Engineer: The target is inhibitor of vertebrate lysozyme (Ivy), from Gammaproteobacteria.

Target sequence: MRILLFLFVVSSLPISAKTFEIRGFKNASQLIWDDNFKLHINEFFGSKSKQYFWANEKISDQVKAGFSGAPDQVKALGSNAYIVSACRHQSCDEKSAYITNGDLELFAIIAYHCENNSGEIEFCSDGQLVIFYKNVSAKDLLSNHLINWKDDHAPKAAVVFENIN

Starting minibinder: NALAEIGDMYYRFAIKGEEPDEEDKEEFLELMEEVMENDPDGYETLRFFVESFLEYFEMKQPDSPYYERLKEILEELKEQQ

This is the structural model for those sequences.
């Protein structure tokens, strides 16, 4: 007689694919230990693969790896936007970030493999900021914060936008 | 070596999301103690792992005796650096 209550509790969970709430977290270390944050990364990227930190792996695994190292604090950016970032444990020049204003969101990485004029992936010493978006409004409204973040860490890095849909 | 094994366990638990059982926690701490005794060049890297696992225990198991043991390891590492 209580199965309907469990179904209603499950159905009362909002569709979490929209954004992930980071305001209650201290830093990126808490986020990488949070199973729901990792699940959100997996859902955002799906099974898509491309070379950024290394070849022949899911983008989601690479983004999670960029949260594996020295954590930054969750930081308010104004206008209800919050950012959190970290780096790869074994290569802290390579980084991941997440930004959200509660309605829109972006993931980003700083990586040192860049597409050349022939479309091939090669090492690039200046690096690149890759901004991952599903929603053009998120790209348009939040990307400047990620560009500022890039300028603090890899000021020579080029900016690349990847539609992850 | 012990530091590499700690790193593999960290990847499994923090990144892949596997849940450590009591044997994993005991092994992790034994490996940390082995680094403390035998690998002083690894202390900076060990401190990172200790600080990250402390966050895990603070969030998920703050009453664990392993949390208290990790705090002791961190204090010892700070004294040597």
């Amino acid at each position: 007689m209580r199965i309907l209550l469990f179904l209603f509790v499950v159905s009362s969970l909002p569709i979490s694919a929209k954004t992930f709430e980071i305001r209650g977290f201290k830093n990126a270390s808490q986020l990488i230990w949070d199973d729901n944050f990792k699940l959100h990364i997996n859902e955002f990227f799906g099974s898509k693969s491309k070379q950024y930190f290394w070849a022949n792996e899911k983008i989601s695994d690479q983004v999670k790896a960029g949260f594996s190292g020295a954590p930054d604090q969750v930081k308010a950016l104004g206008s209800n936007a919050y950012i959190v970032s970290a780096c790869r444990h074994q290569s802290c020049d390579e980084k991941s970030a997440y930004i959200t204003n509660g309605d829109l969101e972006l993931f980003a990485i700083i990586a040192y493999h860049c597409e050349n004029n022939s479309g091939e992936i090669e090492f690039c010493s200046d690096g690149q900021l890759v901004i991952f978006y599903k929603n053009v409004s998120a790209k348009d409204l939040l990307s400047n914060h990620l560009i500022n973040w890039k300028d603090d860490h890899a000021p020579k890095a080029a900016v690349v936008f990847e539609n992850i849909n | 070596n012990a530091l590499a094994e700690i790193g593999d366990m960290y990847y499994r638990f923090a990144i892949k999301g596997e849940e450590p059982d009591e044997e994993d926690k005991e092994e992790f701490l034994e490996l940390m103690e082995e680094v403390m005794e035998n690998d002083p060049d690894g202390y900076e890297t060990l401190r990172f792992f200790v600080e990250s696992f402390l966050e895990y225990f603070e969030m998920k198991q703050p009453d664990s005796p392993y949390y208290e043991r990790l705090k002791e390891i961190l204090e010892e590492l700070k004294e040597q650096q």

Analyst: All structures and binding outcomes here are computed, not measured.

Engineer: Does F49Y impair binding to Ivy?

Analyst: No, predicted binding is left intact, and the parent, our best design so far, stays. The binder's Phe49, in helix 3, rests against Ivy's loop residue His89. Tyrosine keeps that contact and adds a hydrogen bond through its hydroxyl, which may merely replace one with water.

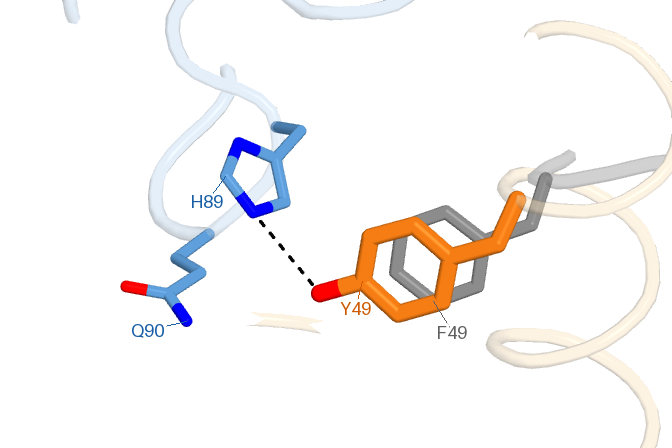
F49Y beside Ivy's His89 and Gln90, with the old side chain gray, the new one orange and target residues blue. Throughout, dashed lines are the polar contacts of just the one model drawn; the discussion ignores those that don't recur across predictions.

Engineer: Does K16I/F48G/F49L/S52H improve binding, or is it a liability?

Analyst: It's a large predicted liability. In the binder, glycine removes Phe48's contacts with Ivy's Gly69 and His89, while Leu49 still reaches His89 and position 16 has no steady contact either way. The binder's His52 gains hydrogen bonds to Ivy's Ser29, Ser68 and Gly69, but loses one that Ser52 makes to Ivy's Trp33. The new polar contacts may not repay the lost packing, though no swap is isolated.

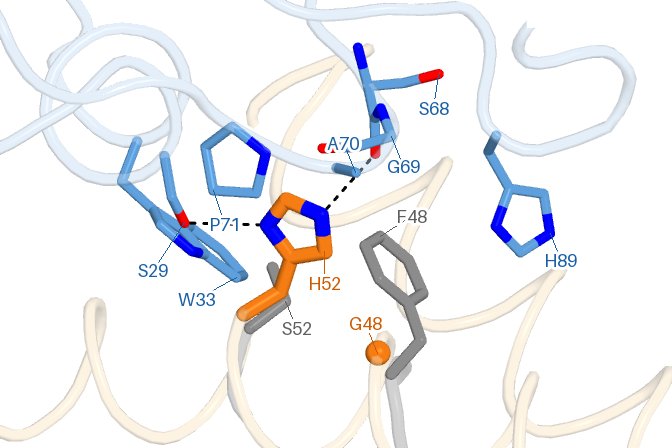
S52H and F48G with Ivy's Ser29, Trp33, Ser68, Gly69 and His89.

Engineer: Would A14L likely compromise the binder's hold?

Analyst: Unlikely; the predicted hold tightens, and this becomes the parent. The binder's Ala14, in helix 1, touches Ivy's Trp33 and makes a backbone hydrogen bond to Ivy's Lys38. Leucine gives up that bond but spans Ivy's Ile32, Trp33 and Ser68, probably filling a largely nonpolar patch better. Next door, the binder's Ile15 trades Ivy's Ile32 and Ser68 for Asp61 and a backbone hydrogen bond to Lys64.

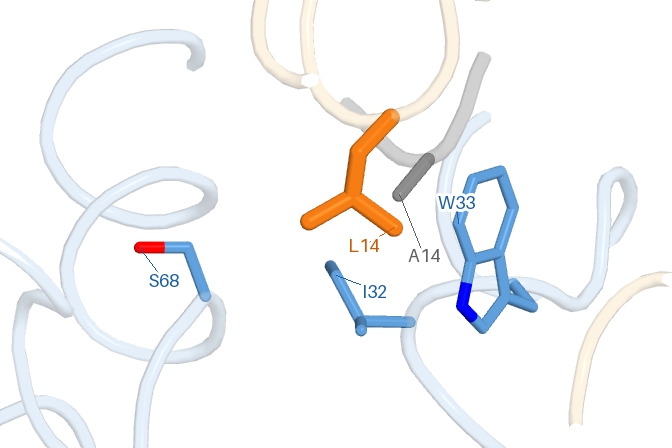
A14L with Ivy's Ile32, Trp33 and Ser68.

Engineer: How should F13R/I15V/F48V/K60R rank against the parent?

Analyst: Far below it in predicted binding, with no reliable placement on Ivy. In the parent, Phe13 lies against Ivy's Trp33, Ile15 against its Asp61, Lys64 and Ala65, and Phe48 against its Gly69 and His89. The parent's Lys60 pairs with Ivy's Asp35. Arginine could keep that pairing, so charging one nonpolar contact and shrinking two others seems the likelier trouble.

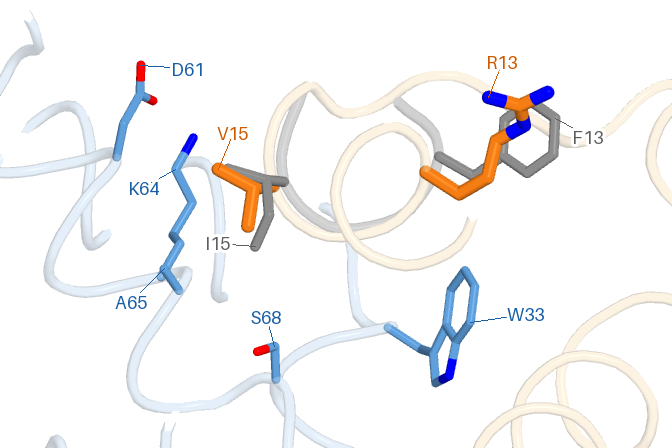
I15V and F13R with Ivy's Trp33, Asp61, Lys64, Ala65 and Ser68.

Engineer: Can Y11N/F48L/E55H/Y56T be regarded as beneficial?

Analyst: No, it is predicted to be severely detrimental, and the bound arrangement is uncertain. The binder's Tyr11 only grazes Ivy's Glu57. The other swaps remove the binder's Phe48 ring, its Glu55 salt bridge to Ivy's Lys26, and its Tyr56 ring beside Ivy's Trp33. Any of these could contribute.

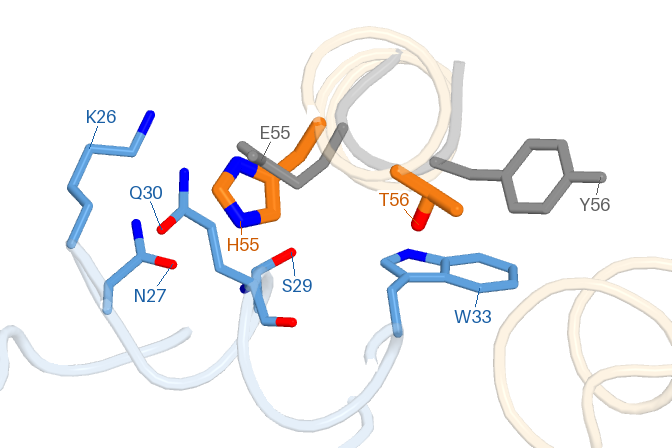
E55H and Y56T overlaid on the parent's pose, with Ivy's Lys26, Ser29, Gln30 and Trp33.

Engineer: Does F48E alone impair binding?

Analyst: Yes, predicted binding is impaired. The binder's Glu48 still meets Ivy's His89 but loses Gly69. The binder's Tyr10 also loses His89, while its Thr45 picks up Ivy's Gln90. A carboxylate is costly to pull out of water, so this spot probably suits a nonpolar ring better.

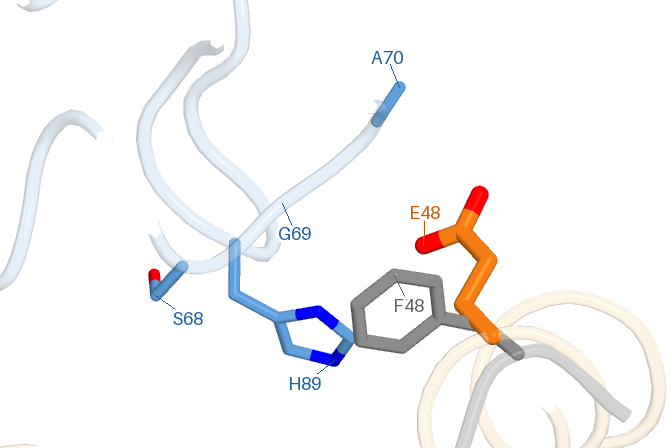
F48E with Ivy's Ser68, Gly69, Ala70 and His89.

Engineer: Is E30S an improvement or a liability?

Analyst: Neither; it's predicted to be neutral, so the parent stays. The binder's position 30 is in helix 2, and neither glutamate nor serine there contacts Ivy consistently.

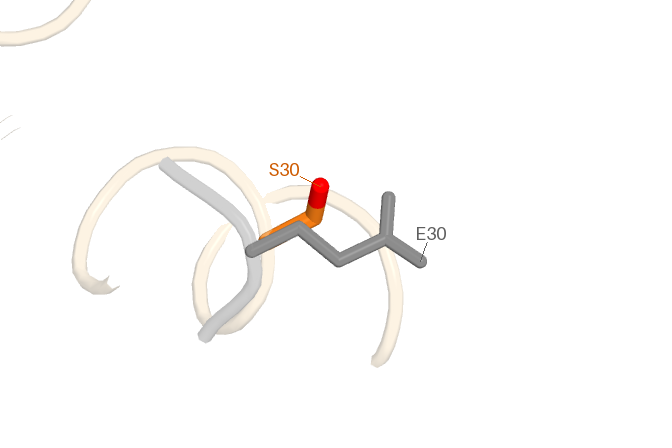
E30S, with no target residue close enough to draw.

Engineer: Would G17R/E19F/F53H/Y56F likely compromise the hold?

Analyst: Yes, the predicted hold is badly compromised, with no dependable docking. In the binder's loop, Gly17 skirts Ivy's Lys38, so arginine could bring like charges together, while Phe19 removes an acid near Ivy's Asp35. The binder's Phe53 and Tyr56 both touch Ivy's Trp33; the first becomes smaller and more polar, and the second loses its hydroxyl. These effects can't be separated.

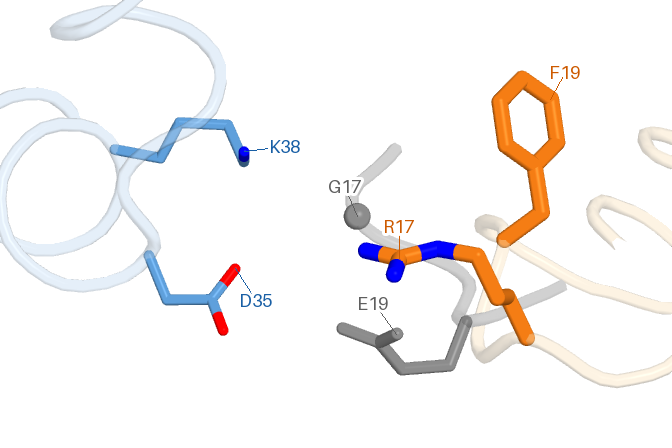
G17R and E19F overlaid on the parent's pose, with Ivy's Asp35 and Lys38.

Engineer: Where does E55D rank?

Analyst: Level with the parent in predicted binding, and it isn't kept. The binder's Glu55 forms a salt bridge with Ivy's Lys26, hydrogen-bonds to its Gln30 and touches its Ser29 and Trp33. The shorter aspartate keeps the bridge, bonds to Ser29 instead and no longer reaches Trp33. This polar patch seems to accept either arrangement.

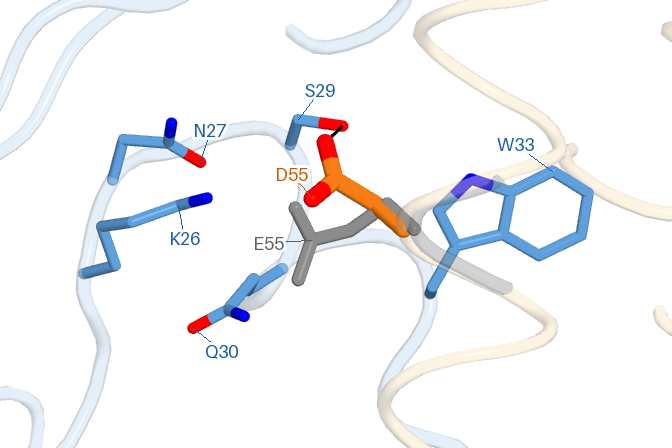
E55D with Ivy's Lys26, Ser29, Gln30 and Trp33.

Engineer: Is F49I/E55D/Y56W/K60R beneficial for engaging Ivy?

Analyst: No, it is strongly detrimental in the prediction. The binder's Asp55 behaves as it does alone, which points to the other swaps or the combination. Yet the binder's Ile49 still meets Ivy's His89, Trp56 meets Ivy's Trp33, and Arg60 holds Ivy's Asp35 and Trp33 backbone. The binder's Ile15 loses its bond to Ivy's Lys64, and its Phe48 loses Ivy's Gly69, but that hardly explains so large a drop.

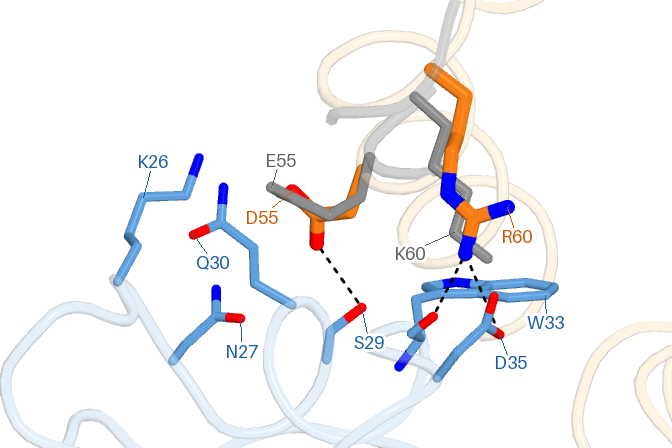
E55D and K60R with Ivy's Lys26, Ser29, Gln30, Trp33 and Asp35.

Engineer: Does F13Y/F53Y/E55Q/K60R impair binding?

Analyst: Yes, predicted binding is greatly impaired. The binder's Gln55 lacks the salt bridge to Ivy's Lys26 and the hydrogen bond to its Gln30, while Arg60 keeps the lysine's contacts. Both new tyrosines still touch Ivy's Trp33. Their hydroxyls may be poorly accommodated, but the contacts don't settle the cause.

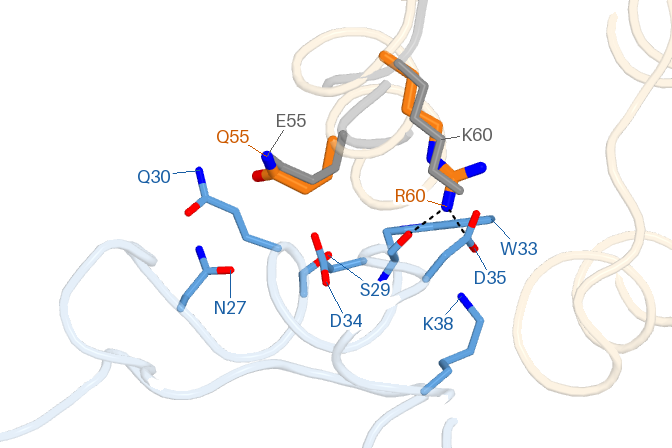
E55Q and K60R with Ivy's Ser29, Gln30, Trp33, Asp35 and Lys38.

Engineer: Does Y10M/D41G/E55T/Y66L help, or is it a liability?

Analyst: It improves predicted binding, and all four swaps enter the new parent. The binder's Met10 keeps Ivy's Trp33 but gives up tyrosine's His89 contact and hydrogen bond to the Ser68 backbone. The binder's Thr55 loses the bridge to Ivy's Lys26, yet hydrogen-bonds to its Ser29 and stays against its Gln30 and Trp33, so that bridge appears dispensable. The binder's positions 41 and 66, in helices 3 and 4, have no lasting target contact before or after.

Elsewhere in the binder, Pro20 now meets Ivy's Trp33, Met59 leaves it, and Lys60 is no longer near Ivy's like-charged Lys38. The fit may be better overall, but no single swap can take the credit.

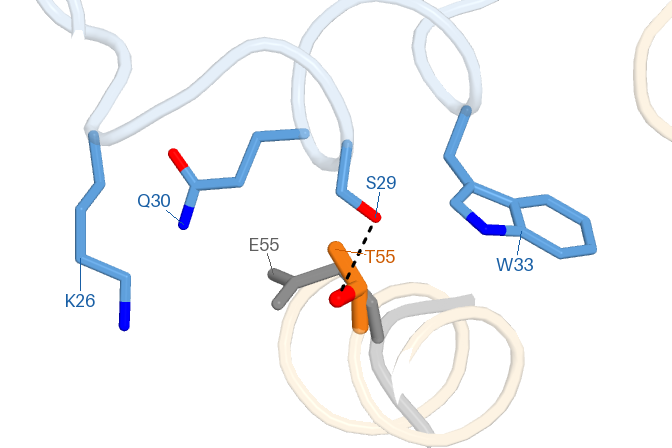
E55T with Ivy's Lys26, Ser29, Gln30 and Trp33.

Engineer: Would F13Y/F48D/F53V/Y56E likely weaken the hold?

Analyst: Yes, the predicted hold weakens sharply, and no convincing complex emerges. The parent's Phe13, Phe53 and Tyr56 all contact Ivy's Trp33, and its Phe48 now rests on Ivy's Ala70. Replacing three of those rings with two acids and a small valine plausibly strips away too much nonpolar surface.

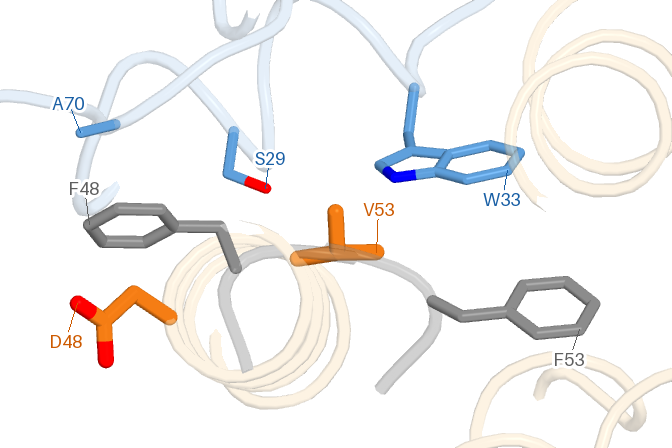
F48D and F53V overlaid on the parent's pose, with Ivy's Ser29, Trp33 and Ala70.

Engineer: How should K16Y be ranked?

Analyst: Level with the parent in predicted binding, so lysine stays. In this parent, Lys16 forms a salt bridge with Ivy's Asp61, whereas tyrosine just brushes Ivy's Glu57 and Asp61. The bridge seems to add little, perhaps because water competes for both charges.

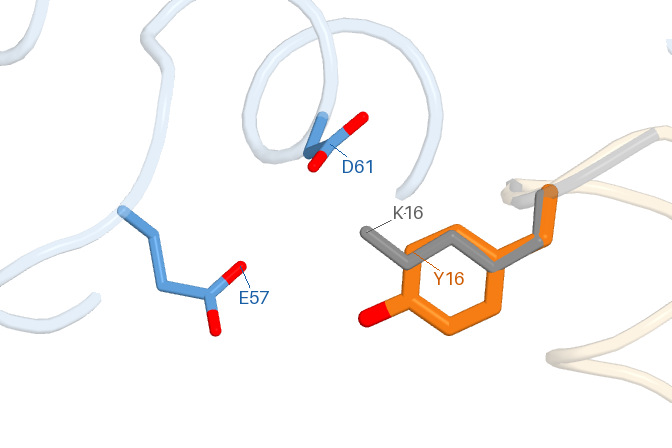
K16Y with Ivy's Glu57 and Asp61.

Engineer: Can L3I/L54I/P65E/L77V be considered beneficial?

Analyst: No, it is predicted to be inconsequential and isn't carried forward. These binder positions, in helices 1, 3 and 4, make no persistent contact with Ivy before or after, and three of the swaps just exchange similar nonpolar side chains.

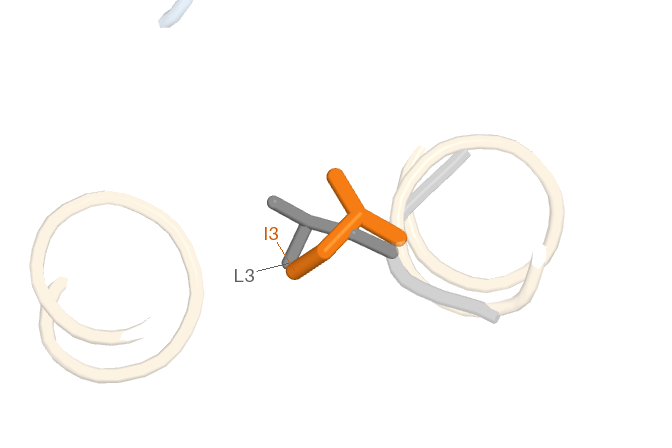
L3I, with no target residue near enough to show.

Engineer: Does L14A/E19T/G41D/F49Y impair binding?

Analyst: No, predicted binding is left intact, and the parent stays. The binder's Ala14 loses Ivy's Ile32 and Ser68 but regains the backbone bond to its Lys38. The binder's Thr19 removes a negative charge near Ivy's Asp35, Tyr49 keeps Ivy's His89, and Asp41 stays clear of the target. The binder's Met10 gains Ivy's Ser68 and His89, while its Thr55 and Lys60 each lose a hydrogen bond. Gains and losses may cancel, so leucine's earlier advantage could depend on its surroundings.

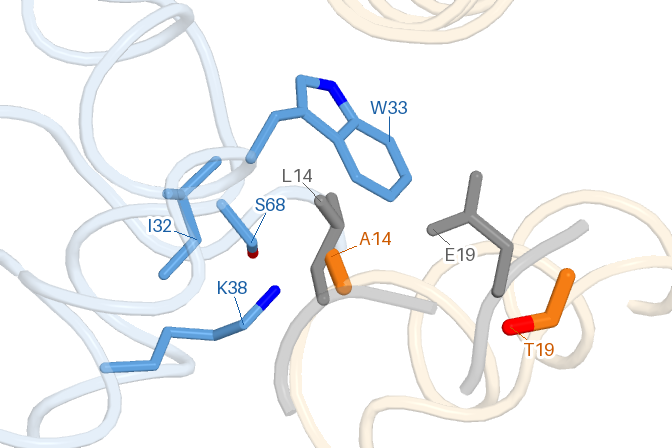
L14A and E19T with Ivy's Ile32, Trp33, Lys38 and Ser68.

Engineer: Is L14W/K16Q/Y56H/M59F an improvement or a liability?

Analyst: It's a major predicted liability, with no trustworthy binding position. Tryptophan may be too bulky where the binder's Leu14 fits against Ivy's Ile32, Trp33 and Ser68. The binder also loses Tyr56 beside Ivy's Trp33 and the Lys16 bridge to Ivy's Asp61, and takes a rigid ring where its Met59 touches Ivy's Gln30. The cause remains unresolved.

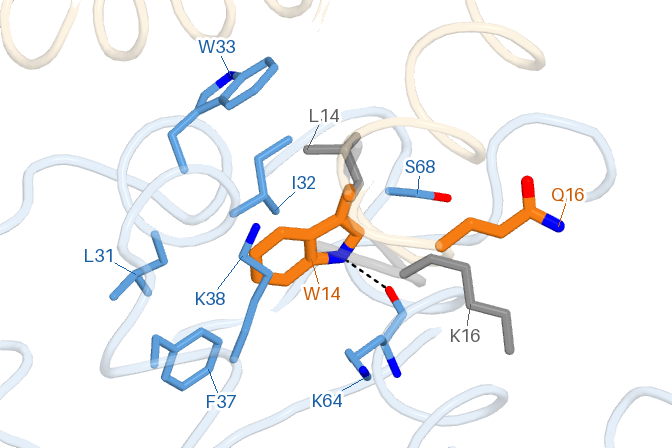
L14W and K16Q with Ivy's Ile32, Trp33, Lys38, Lys64 and Ser68.

Engineer: Which design is best overall?

Analyst: The one carrying Y10M/A14L/D41G/E55T/Y66L. It is predicted to bind better than the start, with a confidently modelled interface.

Final sequence: NALAEIGDMMYRFLIKGEEPDEEDKEEFLELMEEVMENDPGGYETLRFFVESFLTYFEMKQPDSPLYERLKEILEELKEQQ

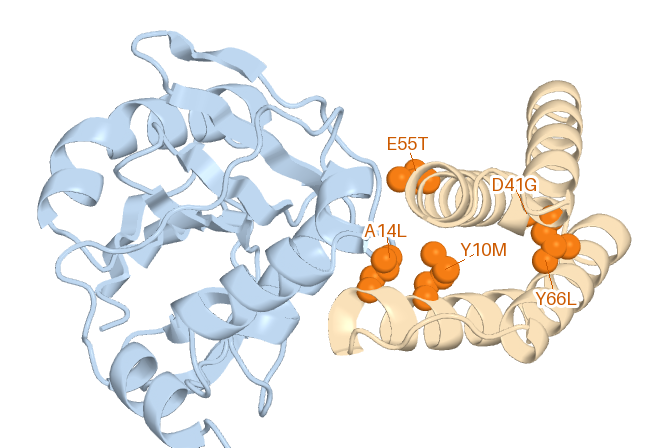
The whole final complex, with Ivy pale blue, the binder pale orange and side chains that differ from the start as orange spheres.

Engineer: What does Ivy want from a binder?

Analyst: The predictions favor surrounding Ivy's Trp33 with nonpolar and aromatic side chains, here the binder's Met10, Phe13, Leu14, Pro20, Phe53 and Tyr56. Leucine at 14 is the only swap that improves predicted binding alone, though alanine is tolerated in one later combination. Beside that cluster, the binder's Ile15 meets Ivy's Asp61, Lys64 and Ala65. The binder's position 48 prefers phenylalanine to glutamate, and its position 49 accepts phenylalanine or tyrosine against Ivy's His89.

Among polar contacts, the favored design keeps its Ser52 hydrogen-bonded to Ivy's Trp33 and its Lys60 paired with Ivy's Asp35. The binder's position 55 accepts glutamate, aspartate or, in combination, threonine near Ivy's Ser29 and Gln30, and the salt bridges from binder positions 16 and 55 look optional.

The predictions argue against an acid at the binder's position 48. They also suggest caution with its Phe13, Phe53, Tyr56 and Lys60: every variant altering any of them fares far worse, even with conservative swaps, although none is tested alone.